The binder covers the face of a β-sheet on its target, together with a neighbouring loop and the edge of a helix. This surface mixes hydrophobic side chains with threonines, glutamates and backbone groups available for hydrogen bonding. The target is a DRBM domain-containing protein from Tulasnella sp. JGI-2019a, and the sequence used may be just one domain of it.

Target sequence: MSGTMNPVKRYATTLNNLKQKKLVDYETIEIREGAHHQESWTVTVLLKFAHKVESDGRRTVLTPKSLGYTATANAKREALTIACYYALQDLGYV

The starting design, an 87-residue minibinder: SDEEIRRLARIAKRFARRKSRENPSLTRTQYVQAIFVRVLGGRGQPEFEGDESLFDPEMLAALARLKRLPDEEQVAFAREVKRLMNQ

Predicted structure:
């Protein structure tokens, strides 16, 4: 069995898996700035819809509290992961 | 309106570029993040939103206007900022 805790780097995969299951839909906005070797990235996850799966398997509609979740980091993947974490946290998945 | 969204996005781009140059404690993208948090909201994002001293009067007026726009126009603003910044 894998470890008991999801590492921080798996949040983008987690949100994408929810999208593949049609439980959420989202798009991303990515902004890059800075010189070579010192890039900075801002990634925004824009939620379109979200559902919650109850313990009995039923799907219920979630109303996101925010239109978007924005994070900044030196790498695009890291900024995306953090923004996805914020979205998952707000949706109650984390 | 599309023209208003483009104008507001240009204000945000100029502000982020100018402020990061004048006050390098934050980067351009961190100023953009502060703007997007104020416009789009969000839990767990960095806490810039309580400090209005980060913004000059022009940007504060732009934020006030953005907050009154419908959700889809706030999203369109964010997309336009991306377009301008990635040029």
């Amino acid at each position: 069995m894998s470890g008991t805790m999801n590492p921080v780097k798996r949040y983008a995969t987690t949100l994408n898996n929810l999208k593949q299951k049609k439980l959420v839909d989202y798009e991303t906005i990515e902004i890059r700035e800075g010189a070579h070797h010192q890039e900075s990235w801002t990634v925004t996850v824009l939620l379109k819809f979200a559902h919650k799966v109850e313990s009995d398997g039923r799907r219920t509609v979630l109303t996101p509290k925010s239109l978007g979740y924005t994070a900044t980091a030196n790498a695009k993947r890291e900024a995306l992961t953090i923004a996805c974490y914020y979205a998952l946290q707000d949706l109650g998945y984390v | 309106s599309d023209e208003e969204i483009r104008r507001l996005a240009r204000i945000a781009k100029r502000f982020a570029r100018r402020k990061s140059r004048e006050n390098p404690s934050l980067t351009r993208t961190q100023y953009v993040q502060a703007i997007f948090v104020r416009v789009l909201g969000g839990r767990g994002q960095p806490e810039f939103e309580g400090d209005e001293s980060l913004f000059d009067p022009e940007m504060l007026a732009a934020l006030a206007r953005l907050k009154r726009l419908p959700d889809e126009e706030q999203v369109a603003f964010a997309r336009e900022v991306k377009r301008l910044m990635n040029q």

All structures here are computed, and each verdict rests on a predicted interface score, with no affinity measured.

The starting binder meets the sheet with helices 2 and 4, while the loop after helix 2 reaches the target's S66, Y69, T70 and Y86. Every swap is made in the binder, and each variant is built on the best design so far and compared with it.

The first variant, M85R in helix 4, scores far below the starting design. The binder's M85 lies against the target's I31 and E33, and with arginine there the complex cannot be modelled reliably. Arginine might seem a good partner for a glutamate, but it also brings a charge next to an isoleucine, where the nonpolar methionine probably fits better.

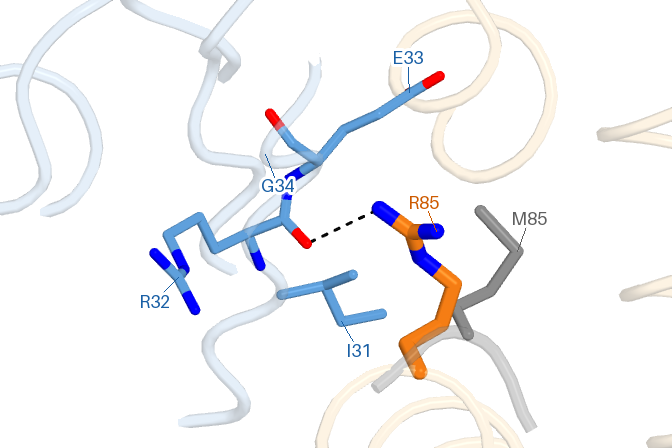
M85R near the target's I31, R32, E33 and G34, with the old side chain gray, the new one orange and target residues blue. Each close-up shows one of several predicted models, with close polar atoms joined by dashes; some don't hold up in repeat predictions, and the text doesn't count them.

With R43M, Q74N, K82L and M85E together, predicted affinity falls steeply. Beforehand, the binder's loop residue R43 grazes the target's K65 and S66. In helix 4, Q74 touches the target's L67, K82 its I29 and I31, and M85 its I31 and E33. No dependable binding position emerges for the variant. A second charged replacement for M85 is a reasonable suspect, but its effect cannot be separated from the others.

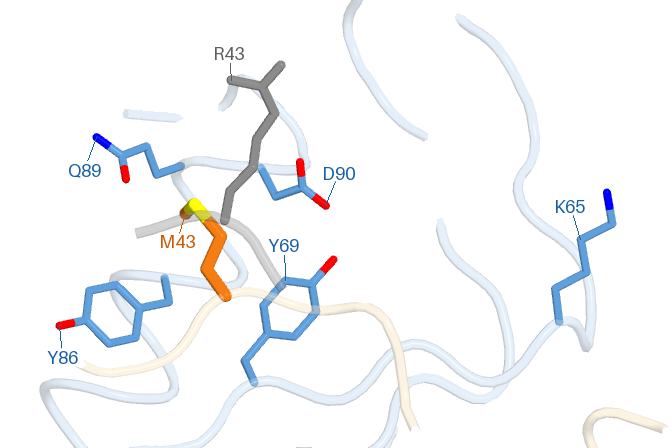
R43M with the target's K65, Y69, Y86, Q89 and D90.

Next comes V37N in helix 2, and the modelled interface improves. The valine has no consistent contact with the target, and the asparagine only brushes the target's T70. A polar amide may suit the surroundings of a threonine, but so faint a contact does not really explain the gain. V37N is carried forward.

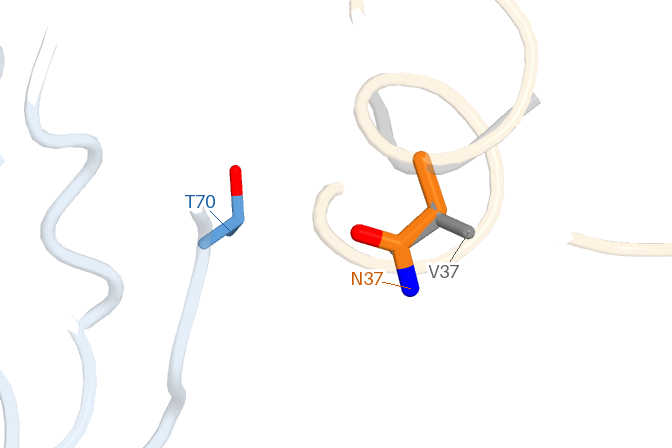
V37N beside the target's T70.

Q33A, also in helix 2, leaves predicted binding essentially unchanged. The binder's glutamine hydrogen bonds to the backbone of the target's T70 and T72 and to the T72 side chain, and rests against T70 and A71. Alanine makes only glancing contact with the target's T42, T70 and T72, while the binder's G42 gains a backbone hydrogen bond with the target's G68. That bond may compensate, or the glutamine's bonds may be worth little more than those it could make with water. The swap is not kept.

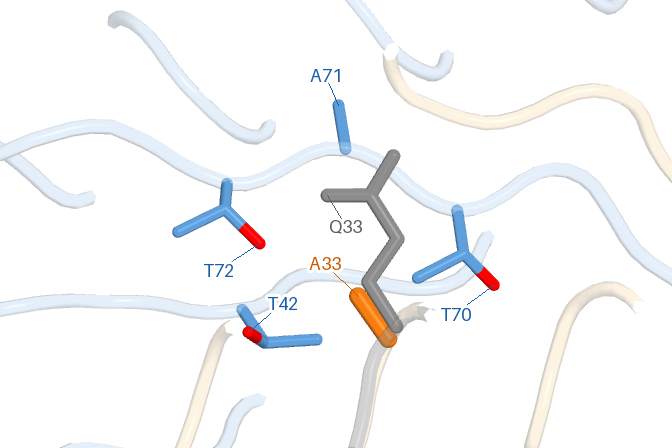
Q33A among the target's T42, T70, A71 and T72.

A variant combining T29Q, Q33Y, F36Q and D71N is greatly inferior by the score. Three of these sites are in helix 2. The binder's T29 hydrogen bonds to the target's S40 and T42, Q33 bonds to its T70 and T72, and F36 covers its I31 and T70. D71, in helix 4, touches the target's L67. The prediction cannot place the variant with any assurance. Crowding by larger residues at 29 and 33, or loss of the ring at 36, could each be responsible.

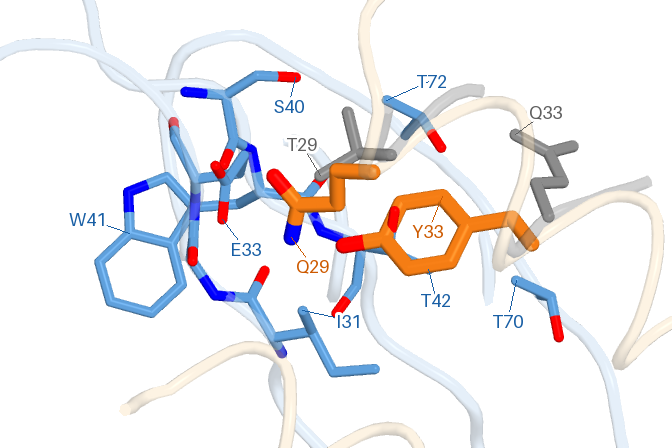
Q33Y and T29Q, laid onto the earlier design's pose, with the target's I31, E33, S40, T42, T70 and T72.

After V81I in helix 4, the design scores about level with the best design so far. Valine and isoleucine both just reach the target's I31, so the extra carbon appears to bury nothing useful. The valine stays.

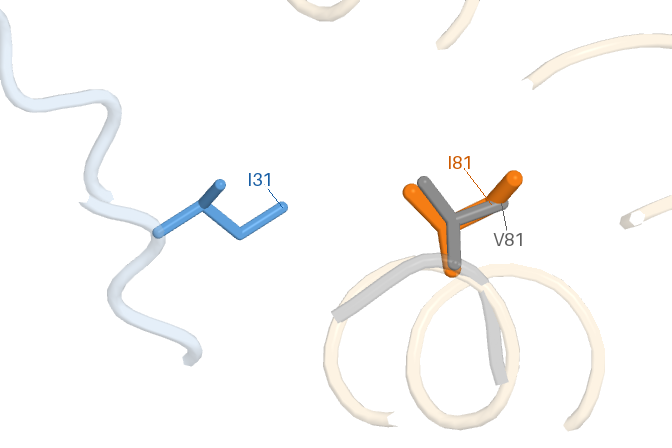
V81I next to the target's I31.

When Q33L, R43D, F48L and Q74I are made together, predicted binding is sharply reduced. The binder's Q33 gives up the amide that bonds to the target's T70 and T72. R43, which now lies against the target's K65, reverses its charge, and Q74 becomes a branched hydrophobe at the target's L67. F48, in the loop, has no lasting target contact. The variant's position is too uncertain to yield new contacts. Since Q33A is tolerated, the lost glutamine bonds alone are an unlikely cause.

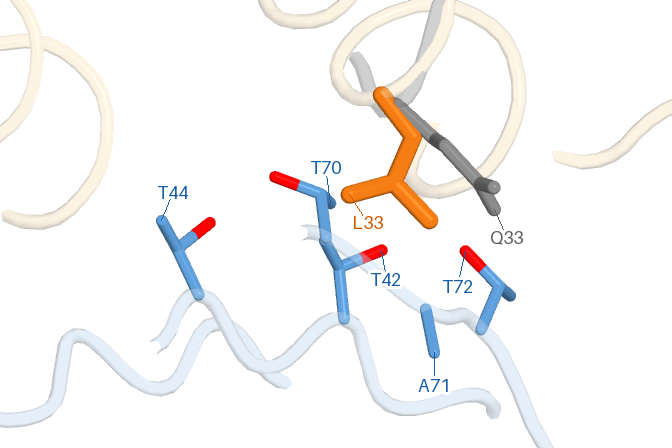
Q33L, laid onto the earlier design's pose, with the target's T42, T44, T70, A71 and T72.

The set R28K, G41A, F48L and Q74E scores far below the best design so far. The binder's R28, in helix 2, forms a salt bridge with the target's E33, its loop residue G41 skims the target's S66, and Q74 touches the target's L67. Again there is no trustworthy model of the complex. Lysine keeps the charge of arginine but changes its reach, and replacing a glycine can strain a loop. F48L recurs from the previous variant and might disturb the binder's own fold, but none of these swaps is tested alone.

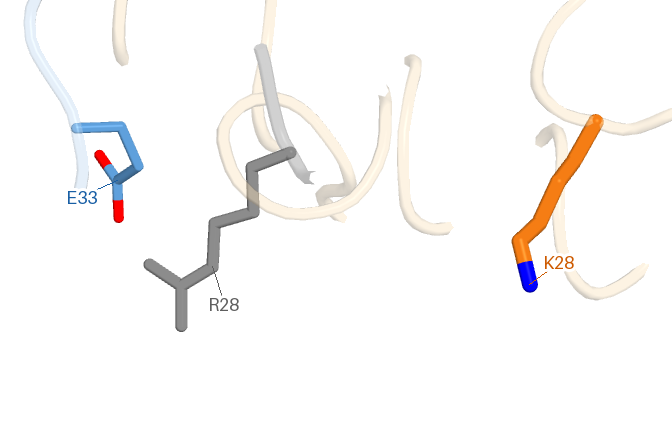
R28K, laid onto the earlier design's pose, beside the target's E33.

R43M is now made by itself, and predicted affinity falls. The binder's arginine lies against the target's K65, whereas methionine holds no consistent contact. The loss of that contact, or a change in how the loop sits, may account for the decline. It is milder than when R43M came with three other swaps, which suggests that those added damage of their own.

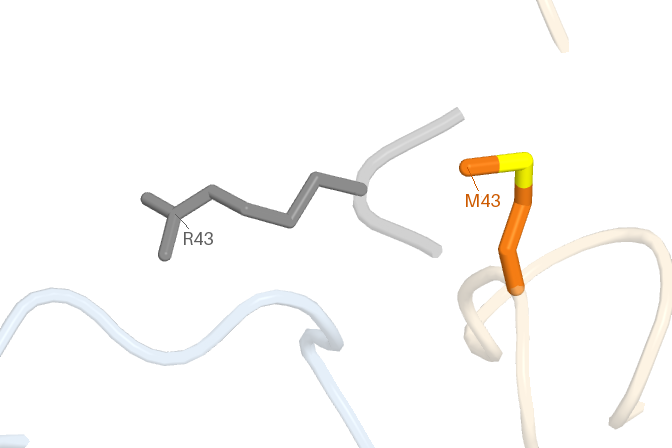
R43M, with the old binder laid onto the new pose and no target residue close enough to be drawn.

With T29K, the modelled interface deteriorates severely. The binder's small threonine nestles against the target's E33 and S40, hydrogen bonds to S40, and uses its backbone to bond to T42. The lysine variant finds no convincing placement. A long side chain probably cannot fit this site or reproduce its short-range bonding, even with a glutamate nearby. The same reasoning could apply to the earlier variant containing T29Q.

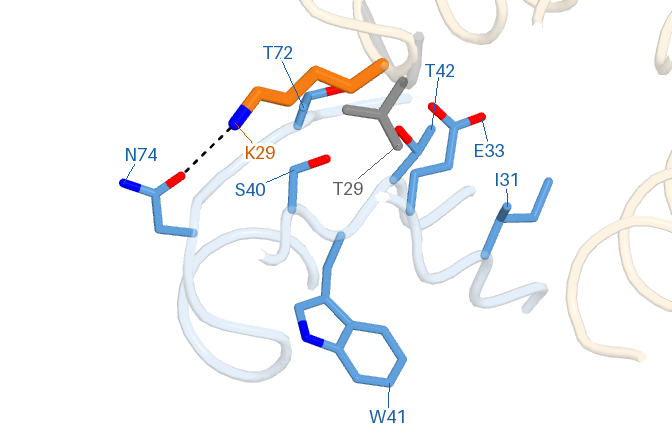
T29K among the target's I31, E33, S40, W41, T42 and T72.

A78V, in helix 4, is inferior by the score. Alanine hardly reaches the target's I29, and valine makes fuller contact with it. The binder's Q45 also gains a hydrogen bond to the target's Y86, while its Q33 loses one to the backbone of the target's T70. These changes do not clearly explain the result. The added bulk may nudge the binder out of place, and valine is less comfortable in a helix than alanine.

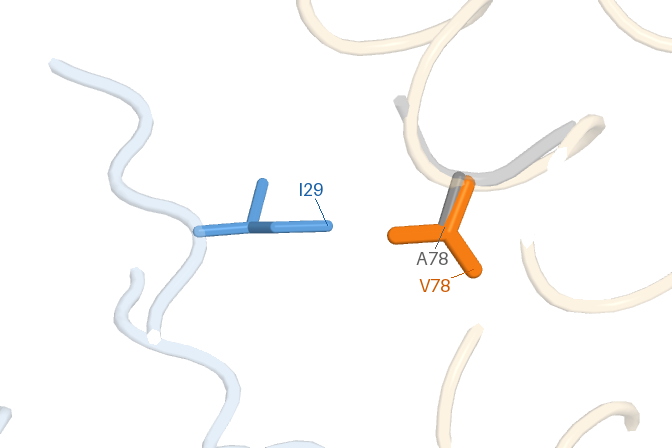
A78V facing the target's I29.

At the next position in helix 4, R79F brings a large fall in predicted affinity. The binder's arginine forms a salt bridge with the target's E27, and phenylalanine trades this for contact with the target's E27, I29 and L46. Elsewhere, the binder's D71 meets the target's K65, but Q33 loses its bond to the target's T70 backbone, and L40 loses both its backbone bond and its packing with the target's L67. The ring seems a poor exchange for the charge pair and may shift the whole binder.

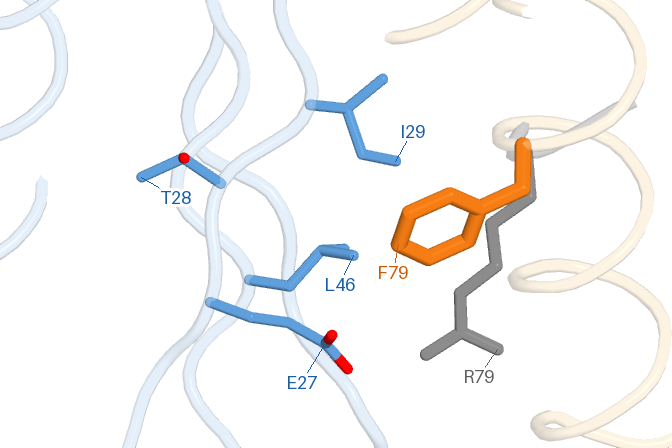
R79F with the target's E27, T28, I29 and L46.

R28M, G42M, D71N and N86L together leave predicted binding greatly reduced. Methionine at binder position 28 still touches the target's E33 but cannot form the salt bridge. At 42, a backbone bond to the target's S66 gives way to light contact with G68 and Y69. The binder's N71 meets the target's S66 in place of L67, and L86 loses the asparagine's faint contact with the target's E30, I31 and R32. The binder's R43 and K82 pick up the target's L67 and E30 respectively, while Q74 leaves L67. The lost polar links are plausible causes, though no single swap can be blamed.

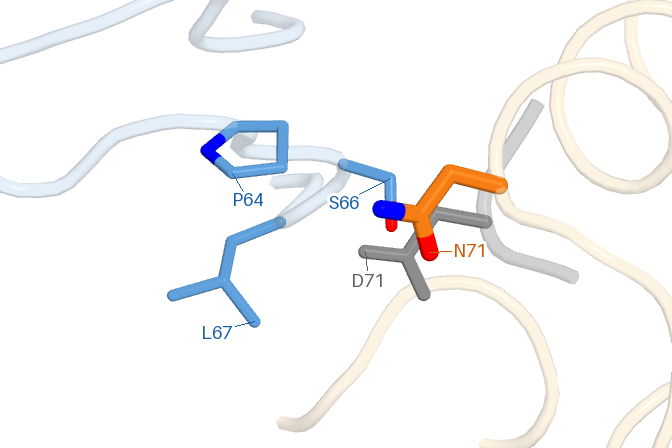
D71N near the target's P64, S66 and L67.

The charge reversal K82E, in helix 4, scores above the best design so far. Like lysine, glutamate lies across the target's I29 and I31, and it adds a hydrogen bond to the backbone of the target's E30. The binder's R79 gains a bond to the target's T28 backbone and contact with I29, and its N86 bonds to the target's R32 backbone. A carboxylate can accept a hydrogen bond from a backbone NH, which lysine cannot, and this may seat the helix better along the strand. K82E joins V37N in the design.

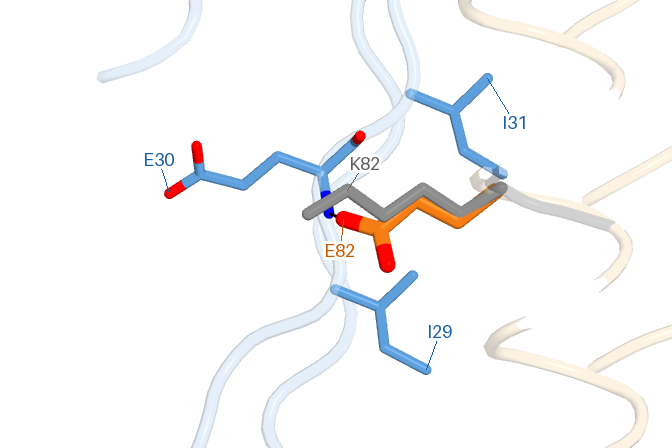
K82E alongside the target's I29, E30 and I31.

On this background, R79I lowers predicted affinity. The binder's arginine pairs with the target's E27, bonds to its T28 backbone and touches I29, while isoleucine contacts only the target's L46. The binder's F36 gains contact with the target's I29, but L40 loses a backbone bond with the target's G68. Two different hydrophobic replacements have now scored below arginine, suggesting that its charge and hydrogen bonding matter here.

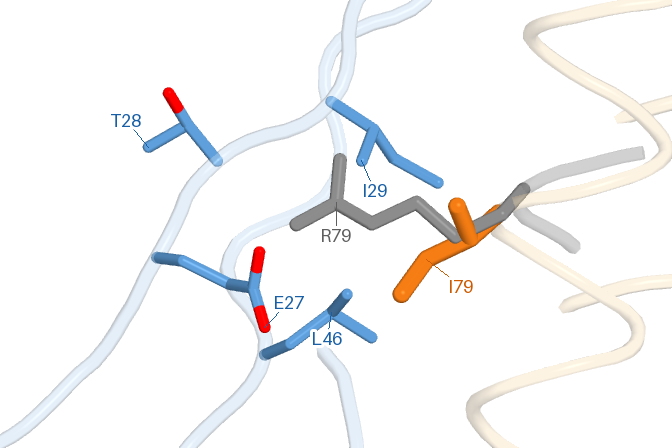
R79I with the target's E27, T28, I29 and L46.

With Q33A, R43G, A61E and Q74K together, the modelled interface improves. The binder's A33 again trades the glutamine's bonds for light contact with the target's T42, T70 and T72. Position 43 exchanges a backbone bond with the target's K65 for one to S66, which the binder's G42 gives up. K74 lies more fully against the target's L67 than glutamine does, and position 61, in helix 3, has no regular target contact either way. The binder's Q45 gains backbone-to-backbone bonding with the target's T70, contact with A71 and a bond to the T72 backbone. Perhaps the small alanine and flexible glycine let the loop settle onto this strand. Q33A alone was neutral in an earlier background, so the credit goes to the set, and all four are kept.

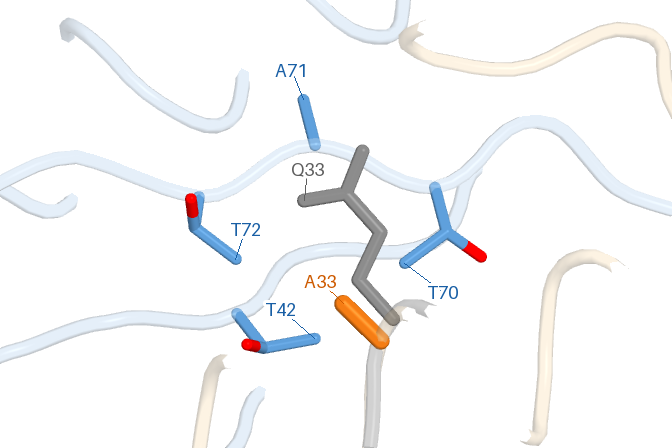
Q33A with the target's T42, T70, A71 and T72.

The combination T27F, Q30L, L40K and G43S is far inferior by the score. The binder's T27, just before helix 2, hydrogen bonds to the target's S40, and Q30 rests on the target's T72. L40 packs and makes backbone bonds with the target's L67 and G68, while G43 bonds to its S66. No reliable arrangement is predicted for the variant. A lost hydroxyl, a charge beside a leucine and a stiffer loop are all possible causes. None of these swaps is kept.

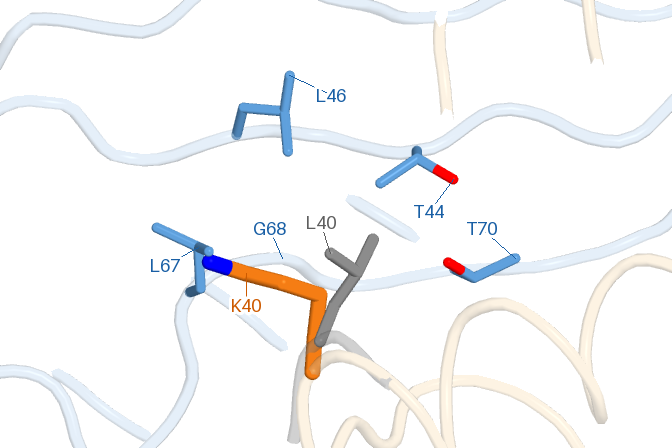
L40K, laid onto the earlier design's pose, with the target's T44, L46, L67, G68 and T70.

The best design overall carries Q33A, V37N, R43G, A61E, Q74K and K82E. It scores far above the starting design, and its interface is predicted with confidence.

Final sequence: SDEEIRRLARIAKRFARRKSRENPSLTRTQYVAAIFNRVLGGGGQPEFEGDESLFDPEMLEALARLKRLPDEEKVAFAREVERLMNQ

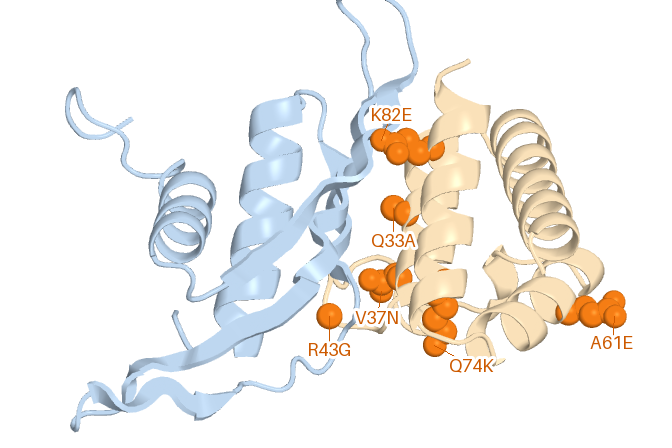
The final complex, with the target pale blue, the binder pale orange and side chains that differ from the start as orange spheres.

The predictions favor a binder that covers this target's hydrophobic sheet residues and hydrogen bonds to the backbone around them. Single swaps give the firmest guidance. They favor a small threonine at binder position 29 against the target's S40, arginine at 79 for its E27, glutamate at 82 for its E30 backbone, and methionine at 85 over its I31. Small alanine is preferred to valine at 78, and asparagine to valine at 37, while 33 tolerates alanine and 81 tolerates isoleucine.

With less direct support, the models favor the binder's R28 at the target's E33, F36 over the target's I31 and T70, and L40 and K74 against the target's L67. They also favor a loop that puts the binder's G43 at the target's S66 and Q45 along the target's T70 to T72. The changes they disfavor are a long side chain at binder position 29, a charge at 85, methionine at 43, and hydrophobic residues at 79, where new packing does not appear to repay the loss of a salt bridge.